Shaping a nanobody against a halobacterial output domain

The starting design was a nanobody set against a Halobacterial output domain-containing protein from Halorubraceae.

Target sequence: MSKYSVQIVRRVAEKEGVHPTELDDTLGDVVDPDALDQLMMSLERNQRDSVGALRFEFCGYTARVSAAGDIDIQ

Starting nanobody: QVQLQESGGGLVQAGGSLRLSCAASGRTISTYDMGWFRQAPGKEREFVAAINSNGKLTYDADSVKGRFAISRDNAKNTVYLQMNSLKPEDTAVYYCAAKRAGDFNLAESNIDYWGQGTQVTVSS

Structure prediction before any mutation:
């Protein structure tokens, strides 16, 4: 299940005021959605406390995903 | 064989900025995940930031969140660390690190190549 990728796409579509299918960019062109979810599962499994965050650009927004799994779209 | 040489360190006032560079030679870094570590006197070396081989994904330690930005220019075979809002606790030797691209796991034990380090000193 694409837990993180679905949330990121949904939140960006919300900020753009469009349906997710109407976004100009595709998340898969920035990062493999399945690989992102697998990486986050590995970080959560091996992480007792938060030590960092992933960061990437999508649709002109900065997505940040903490090791604890918190998503921030700016 | 990849050789890494850091530059750009020095003495800077708290609140100031520095940009570190890591020039790679021997091979292109286009197939490497790259990162920065730092080691203060008497402390263990700690992870600072990482960037994947194509530059689209970064991972930053919480201690530098919002202050440091890692970037890369594969055409110049160089990795950068932009350091803003520097604090005295950022004082350390900063090391460039390279790992063959894969799972984006830059734990120290996974690093294939290390630079020699560059000193950053932040005075109050």
């Amino acid at each position: 299940m694409s837990k993180y990728s679905v949330q990121i796409v949904r939140r960006v579509a919300e900020k753009e005021g469009v349906h997710p299918t109407e976004l100009d960019d595709t998340l898969g062109d920035v990062v493999d959605p399945d690989a992102l979810d697998q990486l986050m599962m590995s970080l959560e499994r091996n992480q007792r406390d938060s030590v960092g965050a992933l960061r990437f650009e999508f649709c002109g927004y900065t997505a940040r995903v903490s090791a604890a799994g918190d998503i921030d779209i700016q | 064989q990849v050789q890494l040489q850091e530059s750009g360190g020095g003495l800077v006032q708290a609140g100031g900025s520095l940009r570190l560079s890591c020039a790679a030679s021997g091979r292109t870094i286009s197939t490497y995940d790259m990162g920065w570590f730092r080691q203060a006197p008497g402390k263990e070396r700690e992870f600072v930031a990482a960037i994947n081989s194509n530059g689209k994904l970064t991972y930053d330690a919480d201690s530098v969140k919002g202050r440091f930005a890692i970037s890369r220019d594969n055409a110049k075979n160089t990795v950068y660390l932009q350091m803003n809002s520097l604090k005295p606790e950022d004082t350390a030797v900063y090391y460039c690190a390279a790992k063959r691209a894969g799972d984006f796991n830059l734990a120290e034990s996974n690093i294939d190549y290390w630079g020699q380090g560059t000193q950053v000193t932040v005075s109050s």

Residues are numbered sequentially along each chain, not by an antibody scheme. Every structure and outcome here was computed, and none was tested in the laboratory.

The nanobody sat with CDR2 and the adjoining framework along an exposed target strand. Its T58, D60 and D62 paired backbone to backbone with target R55, A53 and V51, while its L57, Y59 and F104 gathered around target L54. Binder K56 reached target D29 and V30, and binder K65 lay near the like-charged target R64. Each step made one or more swaps in the best design so far, called the parent.

Step 1. K56S, Y59M and F104V came together. K56 had hydrogen-bonded to the backbone of target D29 and touched V30, Y59 had covered target L43 and G52 through L54, and F104 had rested on target L54. Predicted binding was reduced, and the parent stayed. No reliable pose emerged. Shrinking three contact residues may have removed too much surface, though none can be blamed individually.

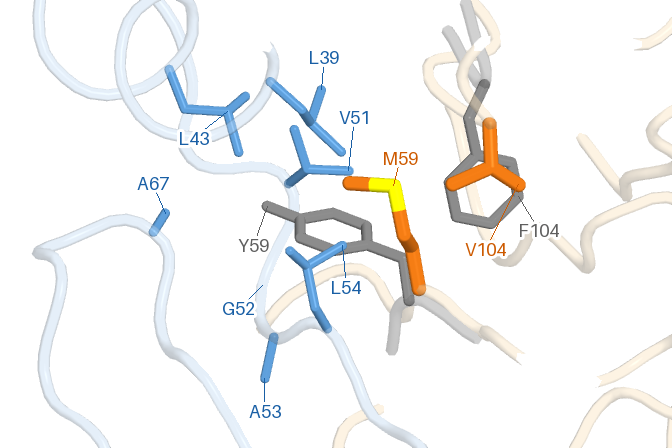
Y59M and F104V near target L39, L43 and L54, with old side chains in gray, new ones in orange and target residues in blue. Each close-up shows one of several predicted models, with close polar atoms joined by dashes; a bond that most other predictions lack is treated as absent in the text.

Step 2. L57R was paired with F104Y. Both old side chains had touched target L54, and L57 also met target F56. The pair scored far below the parent and was dropped. The variant could not be placed with confidence. A charge and a hydroxyl are costly to bury against nonpolar residues, and either may have contributed.

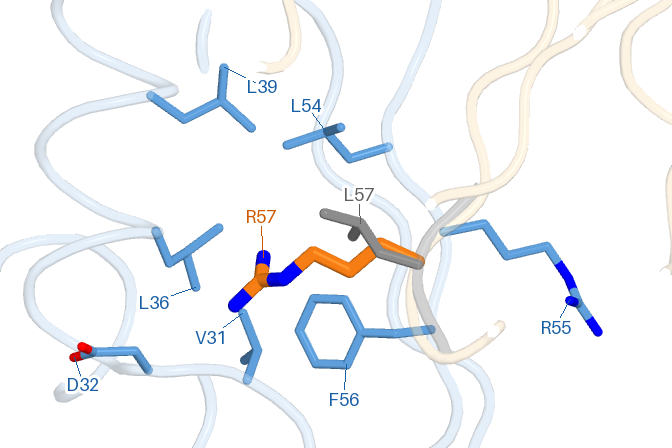
L57R, overlaid on the parent's pose, near target V31, L54 and F56.

Step 3. Y59I replaced the CDR2 tyrosine that lay across target L43, G52, A53 and L54. This swap was expected to enhance affinity and was carried forward. The isoleucine packed against target L39 and L54, and binder L57 gained a contact with target V31. A compact, branched hydrocarbon probably fitted between the leucines better than a broad ring, and such side chains also suit an extended backbone.

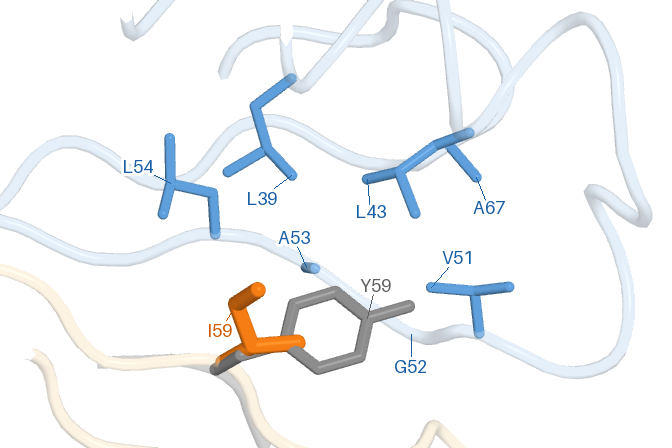
Y59I among target L39, L43 and L54.

Step 4. L57Y changed the leucine now nestled against target V31, L54 and F56. It was computed to be strongly unfavorable, so leucine stayed. With no dependable pose, the reason is an inference: the site may lack room for a rigid ring, or a partner for its hydroxyl.

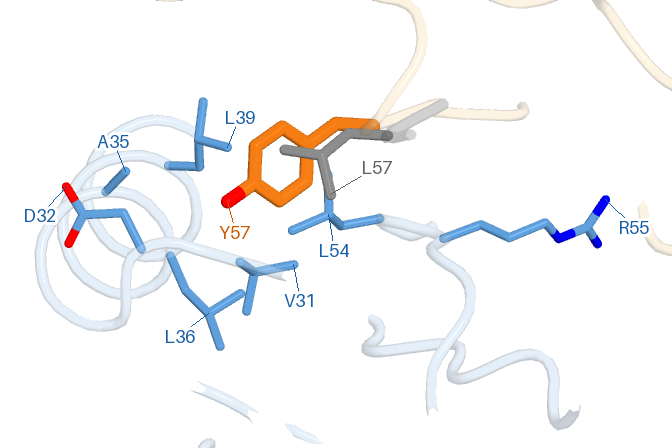
L57Y near target V31, L36 and L54.

Step 5. N105V and A107V altered CDR3, where N105 had only grazed target S42 and A107 had no lasting contact. Predicted binding was improved, and both swaps were kept. V105 brushed target L39, S42 and N46, and V107 brushed target N46. Elsewhere, binder I59 gained target L43 and binder F104 gained target L39. Since the valines' own contacts were faint, the pair may have worked by settling the loop against the target's helix.

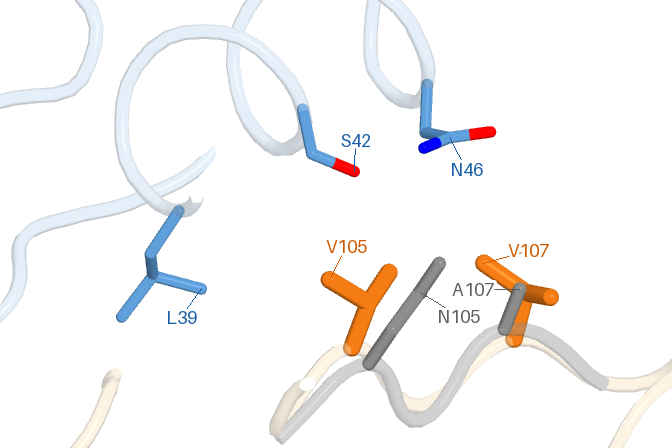
N105V and A107V beside target L39, S42 and N46.

Step 6. L106V shortened a CDR3 residue that had made no consistent contact with the target. It was expected to help and joined the parent. The valine only skimmed target L39, R48 and V51, but CDR2 changed more. Binder N52 hydrogen-bonded to the backbone of target V30, and binder N54 to those of target D29 and V30. Meanwhile, binder K56 lost its bond to target D29, and binder I59 left target L43. The smaller side chain perhaps let the nanobody seat with both asparagines in reach of the target.

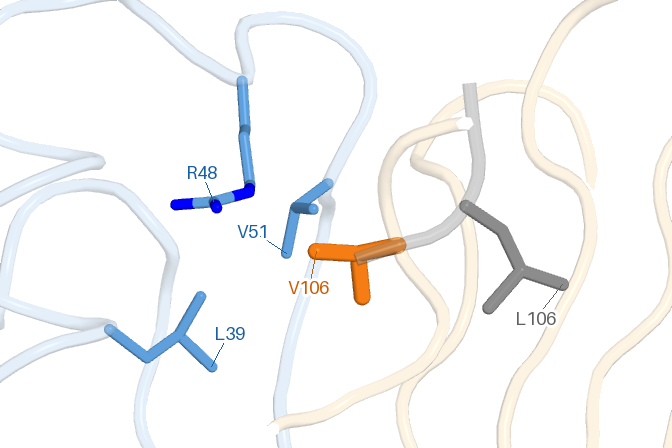
L106V near target L39, R48 and V51.

Step 7. T58Q changed the residue whose backbone paired with target R55. The variant scored below the parent and was set aside. Glutamine kept that pairing and added a hydrogen bond and packing with R55. Binder D60 also formed a salt bridge to that arginine, and binder K56 regained its bond to target D29. However, the pose shifted, and binder N52 and N54 lost their hydrogen bonds. Exposed polar contacts compete with water, so the gains may not have repaid that loss.

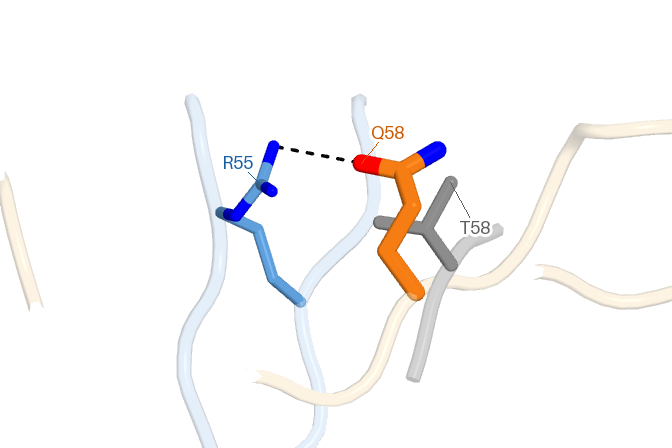
T58Q beside target R55.

Step 8. R100E, D103Q and V107G were combined in CDR3. Neither R100 nor D103 had held a steady contact, while V107 by now leaned on target R48. The set was computed to be favorable and became the parent. E100 and Q103 still made no lasting contact, and G107 scarcely met target R48. Binder K56 recovered its bond to target D29, and binder L57 renewed its packing on target L54. Altered loop shape or charge may have mattered, but the contacts do not show which swap helped.

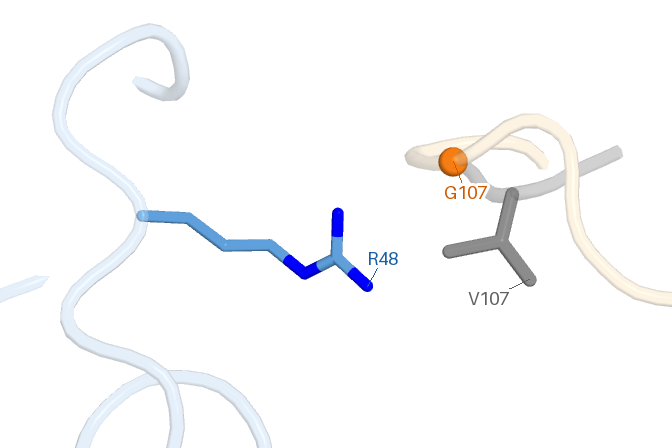
V107G beside target R48.

Step 9. L57W put tryptophan where leucine had packed against target V31, L54 and F56. It was expected to reduce affinity sharply and was discarded. As with tyrosine, no trustworthy pose was found. Two separate aromatic swaps now suggested that greater bulk was poorly accommodated here.

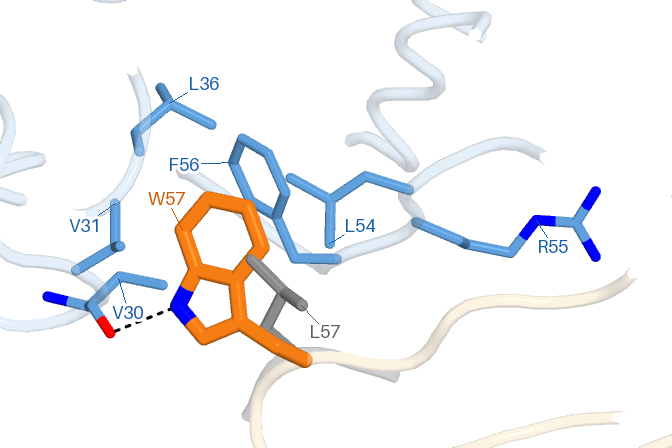
L57W near target V31, L54 and F56.

Step 10. N52D, I59G and F104L were made together. N52 had bonded to the backbone of target V30, I59 had packed on target L54, and F104 now spanned target V31, A35 and L39. Predicted binding was greatly reduced, leaving the parent in place. D52 lost contact, G59 only grazed target A53 and L54, and L104 retained just target L39. Binder N54 lost its bonds too, and binder L57 slipped off target L54. Aspartate cannot donate a hydrogen bond as asparagine does, and the other swaps removed nonpolar surface, so all three could have contributed.

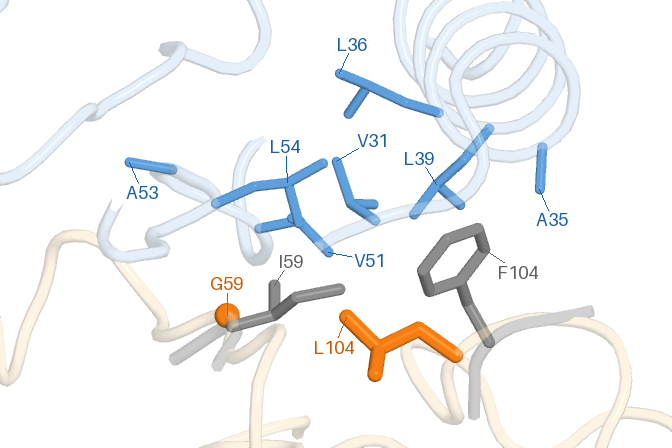
F104L and I59G near target V31, A35, L39 and L54.

Step 11. T58I, I59V and V106I exchanged one branched side chain for another at each site. T58 had paired with target R55, I59 had touched target L54, and V106 had skimmed target L39, R48 and V51. The trio scored far below the parent and was not kept. I58 held the pairing and packed on target R55, V59 met target L39 and L54, and I106 met target L39 while its backbone bonded to target S42 and N46. Much as in step 7, the pose moved, binder D60 bridged to target R55, and the bonds from binder N52 to target V30 and binder N54 to target D29 disappeared. Binder F47 also left target V51. The new contacts seem to have come at the price of a better seating.

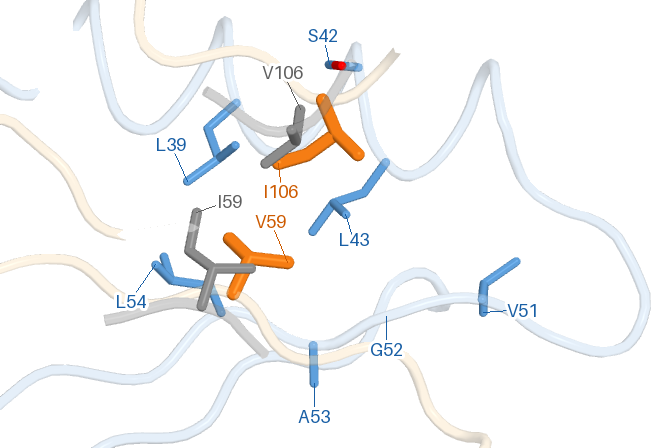
I59V and V106I near target L39, S42 and L54.

Step 12. N52Q, N54V and L57V all fell in CDR2. The asparagines had bonded to the target backbone at D29 and V30, and L57 had sat against target V31, L54 and F56. Together the swaps were expected to hurt badly, and the parent remained. The pose was too uncertain to read. Glutamine changes the amide's reach, valine at 54 has no amide, and valine at 57 may fall short, but these effects were not separated.

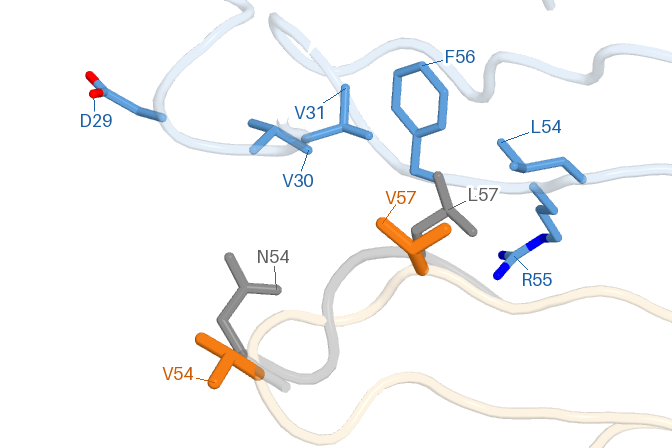
L57V and N54V near target D29, V30, V31 and L54.

Step 13. L57A came with G102Y and F104Y. L57 had touched target V31, L54 and F56, G102 had brushed target A35, and F104 had covered target V31, A35 and L39. The combination was computed to be highly unfavorable and was dropped. A57 kept only target F56, Y102 lay on target D32 and A35, and Y104 met target A35, L39 and L54. Binder K56 and D60 lost their hydrogen bonds to target D29 and A53. The added rings apparently could not offset thinner packing at 57, and may themselves have disturbed the fit.

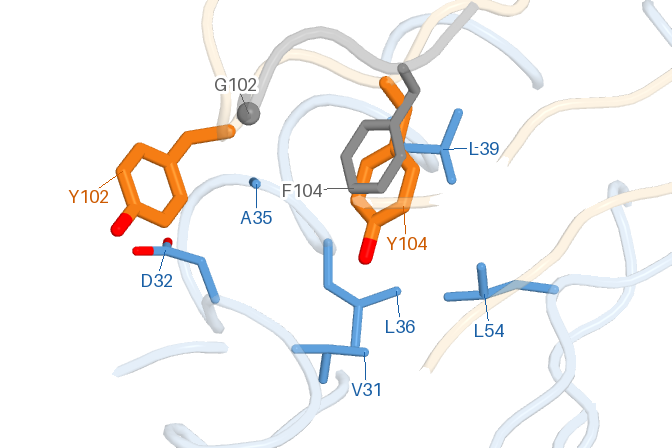
F104Y and G102Y near target D32, A35 and L39.

Step 14. L57Y was joined by G107S, replacing the leucine against target V31, L54 and F56 and the glycine at the fringe of target R48. Predicted binding fell steeply, and neither swap was retained. No convincing pose appeared. Tyrosine alone had done similar damage in step 4, so it was the likelier cause, and the serine's effect remained unknown.

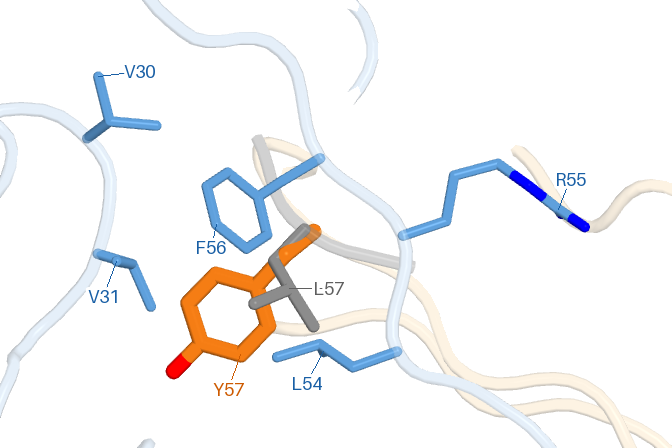
L57Y near target V31, L54 and F56.

Step 15. I59N put an amide in place of the isoleucine resting on target L54. It was expected to reduce affinity greatly, so isoleucine stayed. The variant had no well-defined pose. Asparagine is not much smaller, which points to polarity as the probable problem beside a leucine.

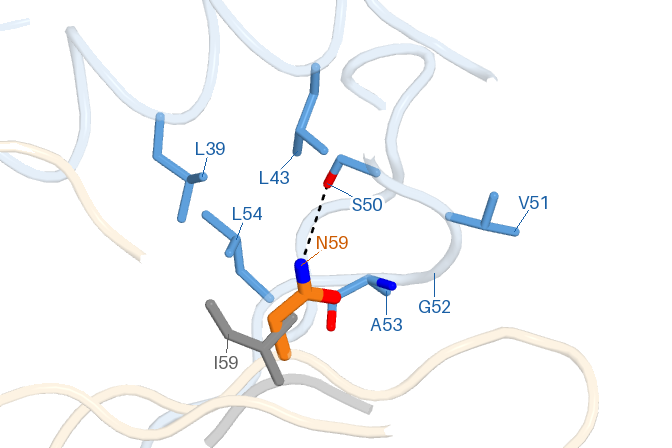
I59N near target L39, L43 and L54.

Step 16. I59V trimmed one carbon from that same isoleucine on target L54. It scored below the parent and was not adopted. Valine still touched target L54, but binder L57 no longer did. The milder penalty than for asparagine suggested that nonpolar character mattered most, with isoleucine's extra carbon completing the fit.

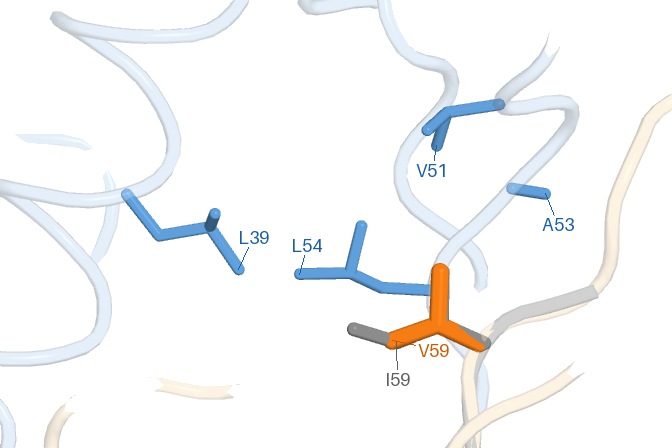
I59V near target L39 and L54.

The best design overall came from step 8 and carried Y59I, R100E, D103Q, N105V, L106V and A107G relative to the start. It scored far above the starting nanobody, and its interface was predicted with confidence.

Final nanobody: QVQLQESGGGLVQAGGSLRLSCAASGRTISTYDMGWFRQAPGKEREFVAAINSNGKLTIDADSVKGRFAISRDNAKNTVYLQMNSLKPEDTAVYYCAAKEAGQFVVGESNIDYWGQGTQVTVSS

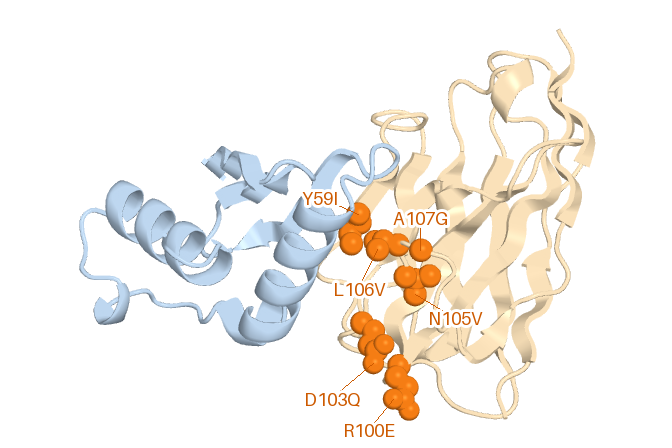
The whole final complex, with the target in pale blue, the binder in pale orange and side chains that differ from the start as orange spheres.

For this target, the predictions favor a binder that pairs with the exposed strand and covers the nonpolar patch beside it. Binder T58, D60 and D62 supplied backbone bonds to target R55, G52, A53 and S50, with binder F47 resting on target V51. Over the patch, they favor leucine at binder 57, against target V31, L54 and F56, and isoleucine at 59, against target L54. Phenylalanine at 104 covered target V31, A35 and L39, although it was never swapped alone. At the rim, binder N52, N54 and K56 offered hydrogen-bond donors to the target backbone at D29 and V30, and valine at 106 was preferred to leucine. The predictions argue against aromatic bulk at 57, a polar or shorter side chain at 59, and extra contacts with target R55 that come at the expense of those rim bonds.